Side-chain chemistry at the interface between a minibinder and a CheW-like domain

A hydrophobic surface bordered by charges asks two things of a binder: nonpolar side chains that fit its shape, and polar groups that can replace the water displaced from its edges. The site considered here, on a CheW-like domain-containing protein from Gammaproteobacteria, posed this problem across several strands and loops. All structures and binding outcomes described below came from computation, and none was measured.

The target sequence was: MSSNASAAYIKLAEYNQRCREQAKDLPMQQDAVSYWSGVGFVLDGKKYVAPLDEVSEILSVPAYTRIPGARSWMKGVANVRGRLMTVMDLSGFLEKSSPVQEKRRRLLVLDQDDLYTGMAVDEVLGMQHFPIDEFVESLPVSDTSVTNFVRGAYRREGEYWSVFSLTRLAEDPRFMQVARTG

The starting design, a 71-residue minibinder, was: SLEEELEKIIKKFRKNMKLVGQILFVLENYLESEDKDESDEEVKAFVNFVKNFVKQATKDFPEELEEALSQ

The two are predicted to dock like this:
């Protein structure tokens, strides 16, 4: 039987009745706001947030093996729990330098069907939550090196957090051009 | 057959790592270049990494595959 289906209907009706009764007695929630979540990080002294669904994990920079003939931003390869991960320097890819020692940087890991790559950033600020209505699509981007990867920004407490898409980065033609040209 | 097991390992290696194919291409171009150095420590380290990674991946395969890799 689907006596569970009948019981579910009965419970739904009871829940609706309880909600109506409790709503009369409880204070209204004043900030019923939908939130967007991402992983905060710092690059070149600026704050960014990567969409949560684009970051599979956050790692310390592992011991990696350099790749002969590769561009400097393609740092190397590492065996991470039996998987071959590429390690890249996001600052170097954007033609910037980082003042942070490599061992103190963290990787934002992108894990897609054909990619398993760790992108080194200056600092990881952890999970960040923003009210969805604080999103701004048109924000002056002073740094042209990131323009193609920024989808807008969230304003919070007088500060803007640019939304940096790791998937757009991985779709950039330069991302697959790892060979040093001469 | 032993060749079939090697191909399965290589496909596993390539399927999940789109950039791995480009990296191997870069290594091939370097080794064919006039600038290569046969004693290059970076090349030696990379070859050792690949060898060890493949060896780790074969722990679930027959002994004859281990022999083929040791030649």
């Amino acid at each position: 039987m689907s006596s569970n289906a009948s019981a579910a209907y009965i419970k739904l009706a009871e829940y609706n009745q309880r909600c109506r009764e409790q709503a009369k007695d409880l204070p209204m929630q004043q900030d019923a706001v939908s939130y967007w979540s991402g992983v905060g990080f710092v690059l070149d002294g600026k704050k960014y947030v990567a969409p949560l669904d684009e970051v599979s994990e956050i790692l310390s920079v592992p011991a990696y093996t350099r790749i002969p003939g590769a561009r400097s931003w393609m740092k190397g390869v590492a065996n991470v729990r039996g998987r071959l991960m590429t390690v890249m320097d996001l600052s170097g890819f954007l033609e910037k330098s980082s003042p942070v020692q490599e061992k103190r940087r963290r990787l934002l890991v992108l894990d897609q069907d054909d990619l398993y790559t760790g992108m080194a950033v200056d600092e990881v600020l952890g999970m960040q939550h923003f009210p969805i209505d604080e999103f701004v699509e048109s924000l002056p981007v002073s740094d042209t090196s990131v323009t193609n990867f920024v989808r807008g920004a969230y304003r919070r407490e007088g500060e803007y957090w640019s939304v940096f898409s790791l998937t757009r980065l991985a779709e950039d033609p330069r991302f697959m051009q790892v060979a040093r040209t001469g | 057959s032993l060749e079939e097991e090697l191909e399965k390992i290589i496909k596993k290696f390539r399927k999940n790592m789109k950039l791995v194919g480009q990296i191997l291409f870069v290594l091939e171009n370097y080794l064919e270049s006039e600038d290569k150095d046969e004693s290059d420590e970076e090349v030696k380290a990379f070859v050792n990494f690949v060898k060890n990674f493949v060896k780790q991946a074969t722990k679930d395969f027959p002994e004859e595959l281990e022999e083929a890799l040791s030649q």

The first helix of the binder laid M17 and V20 against target L84, L19 against target T86, and I23, V26, L27 and Y30 along the target loop from I67 to A70. From the second helix, binder F46 met target I67, P68 and V77, while binder F49 and F53 covered target N79 and L84. Binder E42 formed a salt bridge with target R66. All mutations were in the binder, and each trial was built on and compared with the best design so far.

The first trial, F13Y/F46Y, was predicted to impair binding severely. No reliable binding arrangement emerged. Binder F13 had made no steady contact, whereas F46 had lain among nonpolar target side chains, where an added hydroxyl might lack room or a hydrogen-bond partner. The two mutations could not be judged separately.

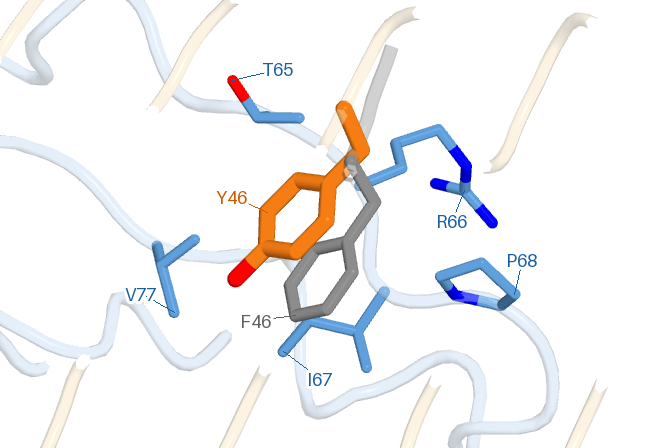
F46Y overlaid on the earlier design's pose near target I67, P68 and V77, with the old side chain gray, the new one orange and target residues blue. In every panel, a dashed line is a polar contact in that particular model; the text goes by what most predictions agree on, which may be fewer bonds.

With M17L/V26F/F49V, the modelled interface deteriorated sharply, and the binder could not be placed with confidence. Binder V26 had fitted against target G69, A70, V178 and A179, where a phenyl ring may have been too large. Valine at binder position 49 was also unlikely to span the surface from target T65 to L84 as phenylalanine had, and M17L altered a further contact with L84.

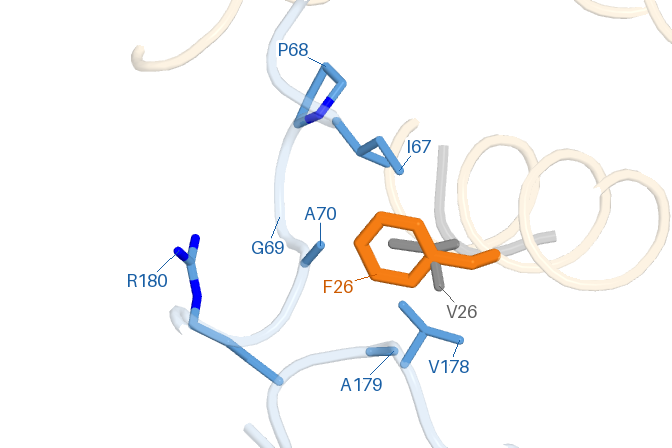
V26F beside target G69, A70, V178 and A179.

D35E/K51E was predicted to improve binding. Neither position, one in the binder's loop and the other in its second helix, touched the target steadily before or after, so the contacts did not explain the gain. Both glutamates were carried forward in the new best design so far.

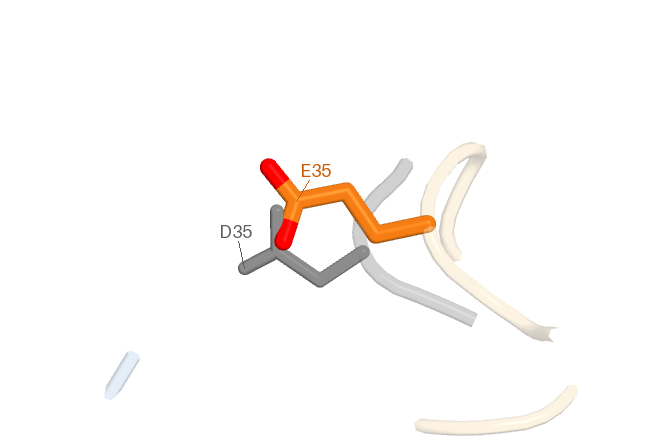
D35E, with no target residue close enough to be drawn.

The next trial, L19V/L27Y/V43I, caused a large deterioration in the modelled interface. The complex had no dependable pose. Binder L19 had reached target M74, T86 and F175, which a shorter valine might fail to do. Binder V43 had rested on target P68 and L27 had grazed it, so enlarging both may have crowded that proline.

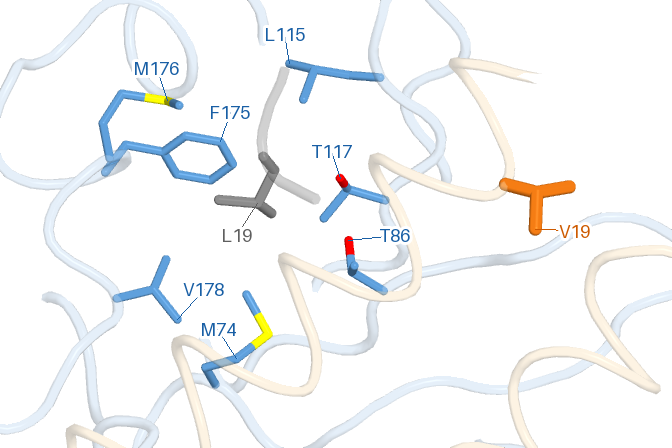
L19V superimposed on the earlier design's pose near target M74, T86 and F175.

V26I alone left predicted binding essentially unchanged. Isoleucine met the same target residues as valine, G69, V178 and A179, suggesting that there was room for one more carbon. Elsewhere, binder N16 gained contact with target Y116 and binder M17 a backbone hydrogen bond with target D114, while binder Y30 left target P68. The mutation was not retained.

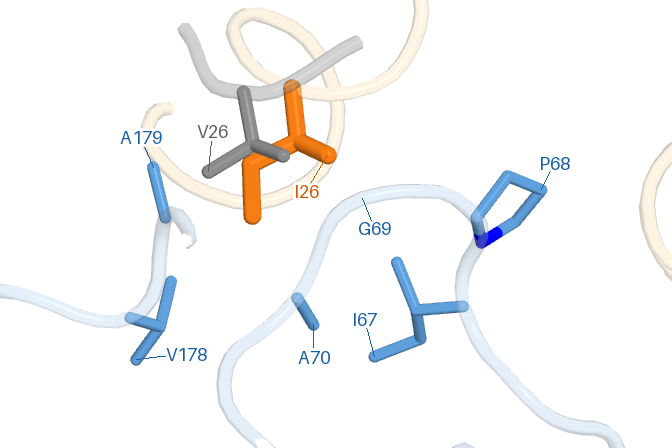
V26I against target G69, V178 and A179.

For K15Q/V26I, the modelled interface was again about as good as that of the best design so far. Binder Q15 lay against target R83, where lysine had made no steady contact, and I26 added target A70 to its neighbours. Binder N16 gained hydrogen bonds to the target backbone at L84 and Y116, but binder Y30 lost target P68 and binder Q56 lost its hydrogen bond to target N79. These changes may have offset one another, and the pair was set aside.

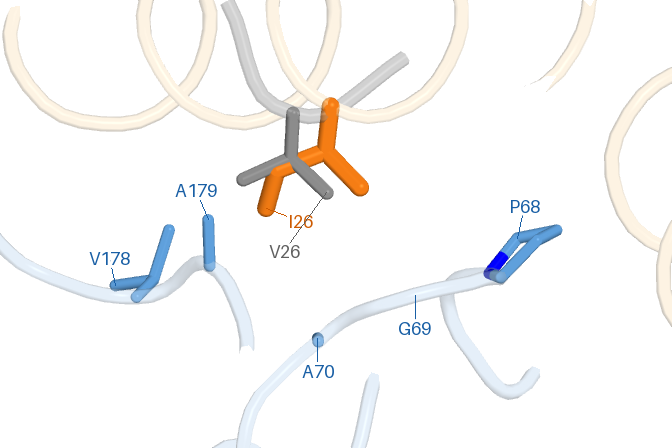
V26I near target G69, A70, V178 and A179.

M17L/V26F/F53L was predicted to impair binding greatly. No convincing complex was obtained. Binder M17 had by then only brushed the target, but F53 had covered target N79, G82, R83 and L84 with a broad ring that leucine could not reproduce. V26F had now appeared in two heavily impaired variants, consistent with limited room there, although M17L accompanied it both times.

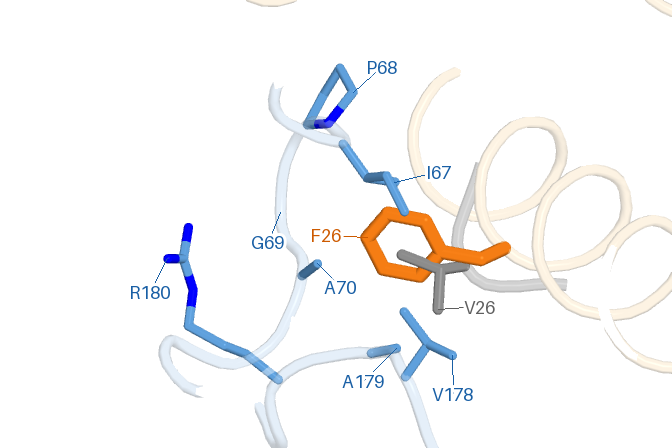
V26F with target residues I67 to A70 and V178 to R180.

Combining V26I/N29R made no appreciable difference to predicted binding. Binder I26 kept the contacts of valine, and R29 engaged the target no more than asparagine had. Binder Q22, Y30 and Q56 lost their interactions with target M176, P68 and N79, respectively, at little apparent cost. Neither mutation was kept.

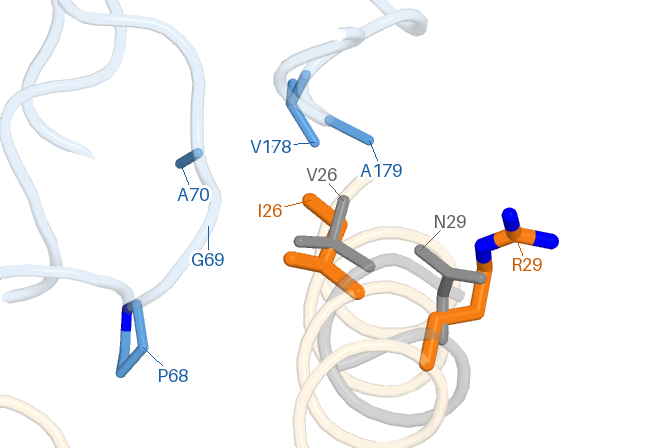
V26I and N29R, shown with target P68, G69, A70, V178 and A179.

In the trial of V26I/E42S/F46A, the modelled interface improved. Binder S42 replaced the salt bridge to target R66 with a hydrogen bond and stayed against target P68. Binder A46 only skimmed target residues T65 to P68, giving up the ring's contact with V77. The pose shifted, with binder I26 now meeting target I67 and A70 in place of V178. Binder K15 gained a hydrogen bond to the backbone of target D113, and binder N16 bonded to the backbone of target G82 and L84, while binder K18 lost its backbone bond to target D114.

Smaller side chains on the second helix plausibly allowed the first to settle into a better position, although this trial did not isolate any one mutation. All three were carried forward.

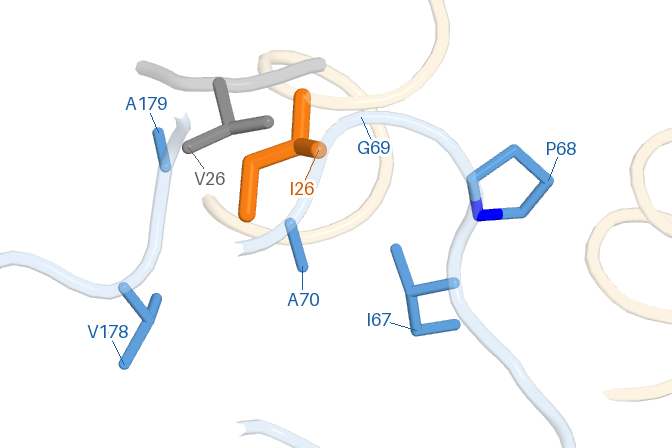
V26I beside target I67, G69, A70 and A179.

L27F/Y30H/E35D produced a steep decline in the modelled interface, leaving the binder's position uncertain. In the shifted pose, binder L27 had lain against target I67 and P68, Y30 had covered target P68 and G69, and E35 had formed a salt bridge with target R180. The new rings may have fitted that loop poorly, and the shorter aspartate may have fallen short of the arginine.

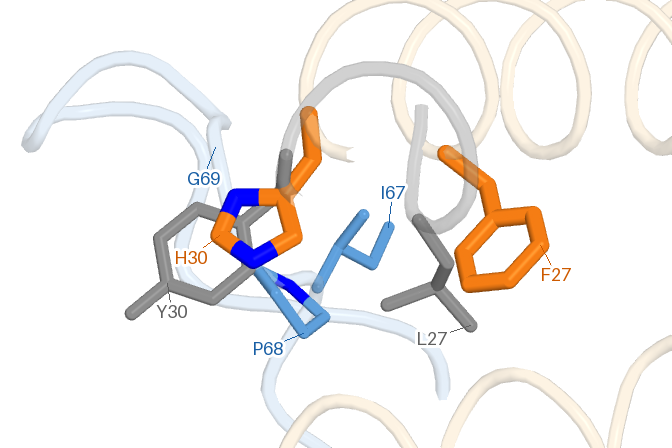
Y30H and L27F near target I67, P68 and G69.

The single mutation V20A was predicted to impair binding markedly. Both valine and alanine made only glancing contact with target L84, so the contacts did not account for the size of the effect. Valine may have filled space beneath the interface or supported the binder's own core.

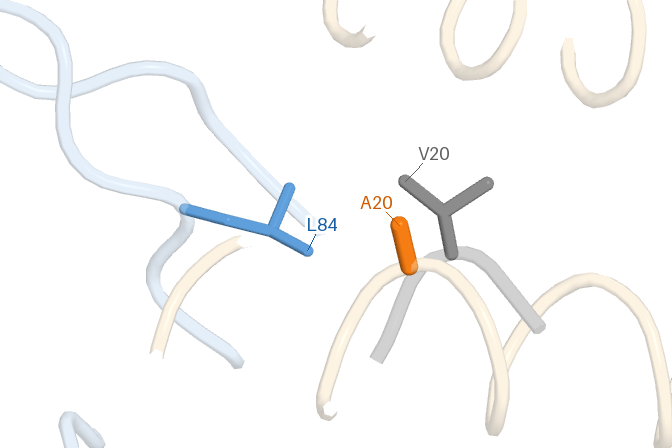
V20A next to target L84.

After L19Y/I23M/Y30I, the modelled interface was far poorer, and no trustworthy pose remained. Binder L19 had sat against target L84 and T86, and I23 against target I67 and V77, both in nonpolar surroundings suited to compact aliphatic groups. A bulky tyrosine or flexible methionine could have disturbed this fit, while Y30I removed the ring over target P68.

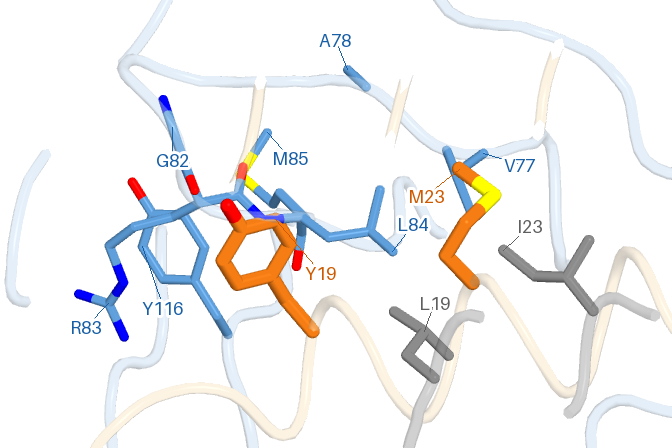
L19Y and I23M laid onto the earlier design's pose near target V77, R83, L84 and Y116.

K15H/L27V/Y30M was predicted to impair binding substantially. The binder again lacked a well-defined placement. Histidine may have been unable to maintain the hydrogen bond from binder K15 to the backbone of target D113. The other two mutations shortened L27 and removed the ring of Y30, potentially loosening both contacts with target P68 at once.

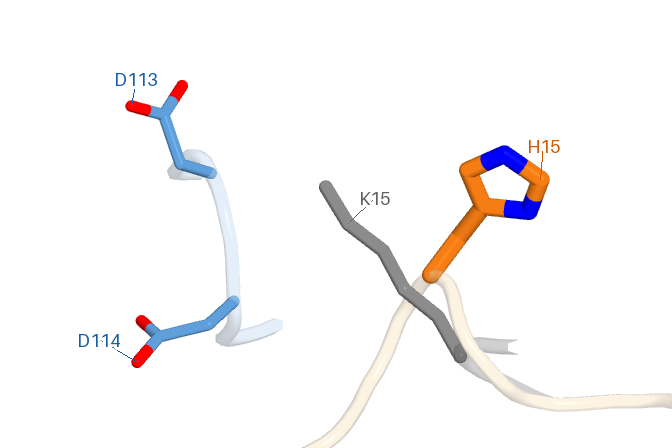
K15H beside target D113 and D114.

When L27F was tried alone, the modelled interface deteriorated drastically. Replacing the leucine against target I67 and P68 was enough to leave the pose unresolved, and so could have accounted for the result of L27F/Y30H/E35D. Variants with tyrosine or valine here had also fared badly, albeit alongside other mutations, suggesting a need for leucine's particular shape and reach.

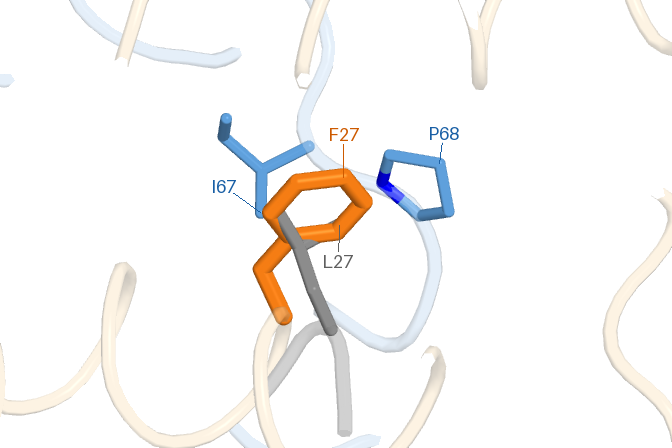
L27F against target I67 and P68.

F25E/I26V/S42E was predicted to weaken binding considerably. Binder position 25 had no steady target contact in either form. Binder V26 lost target I67 and regained V178, while E42 touched target R66 without recovering its former salt bridge. The hydrogen bonds from binder K15 to target D113 and from binder N16 to target G82 disappeared, as did a salt bridge between binder K18 and target D114. The two reversions may have undone part of the shifted fit, though an effect of F25E on the binder's fold could not be excluded.

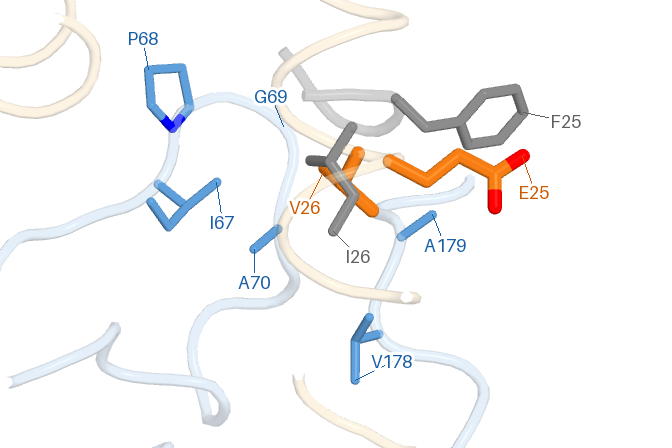
I26V and F25E, shown with target I67, G69, A70, V178 and A179.

With L19I/F49Y, the modelled interface became much worse, and the binding mode could not be established. Isoleucine moved the side-chain branch closer to the binder's backbone, possibly spoiling the fit to target L84 and T86. Tyrosine added a hydroxyl to a ring already surrounded by target T65, V77, A78, N79 and L84. Either could have been responsible.

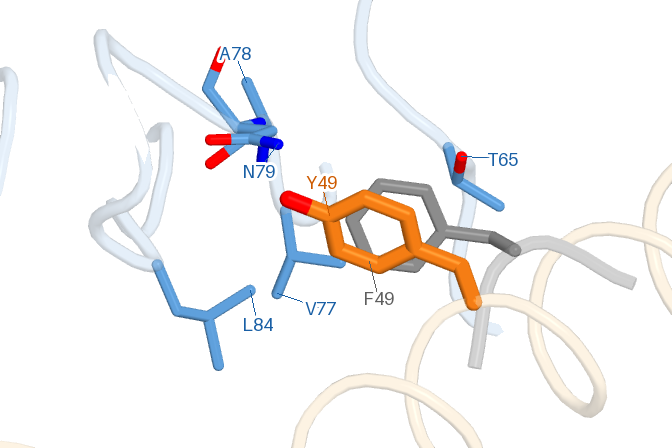
F49Y among target T65, V77, A78, N79 and L84.

K15Q on its own was predicted to improve binding. Binder Q15 preserved the hydrogen bond to the backbone of target D113 and added one to target R83. An amide can both donate and accept hydrogen bonds, and it probably suited the neighbourhood of an arginine better than a positive lysine did. K15Q had brought no net gain when paired with V26I before the pose shifted, so its value appeared to depend on context. It joined the best design so far.

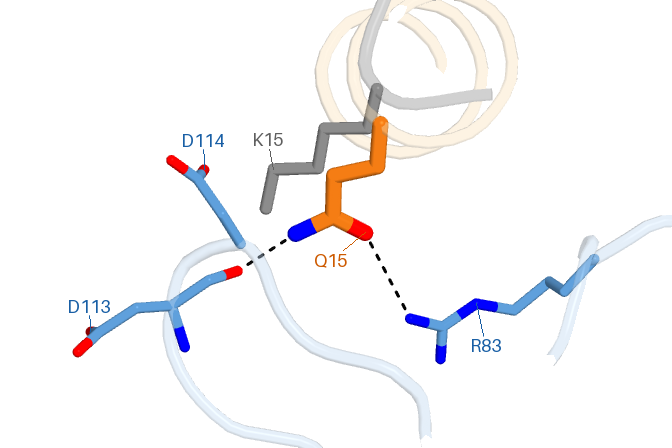
K15Q with target R83, D113 and D114.

The reversion A46F was predicted to impair binding strongly. The restored ring made fuller contact with target T65, I67, P68 and V77, but the pose moved. Binder K12 left target R83, and the hydrogen bonds from binder Q15 to target D113 and from binder N16 to target G82 were lost. Alanine was therefore important in this background, probably because phenylalanine, despite its local contacts, propped the binder away from its better position.

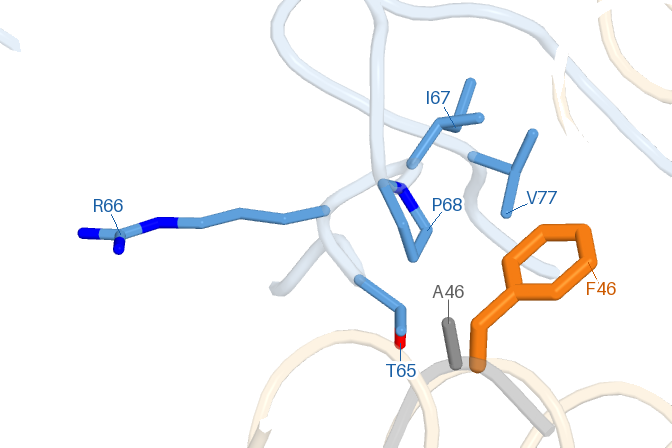
A46F near target T65, I67, P68 and V77.

The best design overall carried K15Q/V26I/D35E/E42S/F46A/K51E. It had a confidently modelled interface and was predicted to bind far better than the starting design.

Its sequence was: SLEEELEKIIKKFRQNMKLVGQILFILENYLESEEKDESDESVKAAVNFVENFVKQATKDFPEELEEALSQ

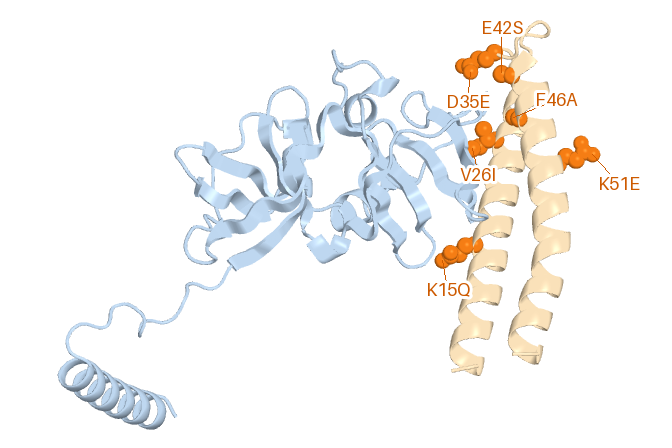
The final complex, with the target pale blue, the binder pale orange and side chains that differ from the start shown as orange spheres.

The predictions favored a binder with aliphatic side chains at L19, I23, I26 and L27, running from target L84 and T86 to the loop around target I67. Binder Y30 and V43 covered target P68, and F49 and F53 covered target N79 and L84. The individual evidence was clearest for leucine over phenylalanine at binder position 27, valine over alanine at 20, alanine over phenylalanine at 46 and glutamine over lysine at 15, while the other preferences rested on contacts and combined mutations.

At the edges, the predictions favored neutral hydrogen-bonding groups, with binder Q15 and N16 facing target R83 and exposed backbone, and binder S42 facing target R66. Salt bridges from binder K18, E35 and D40 to target D114, R180 and R66, respectively, completed the rim. The changes to avoid were aromatic bulk at binder positions 27 and 46, and possibly 26, shrinking V20, and probably reshaping L19 or F49.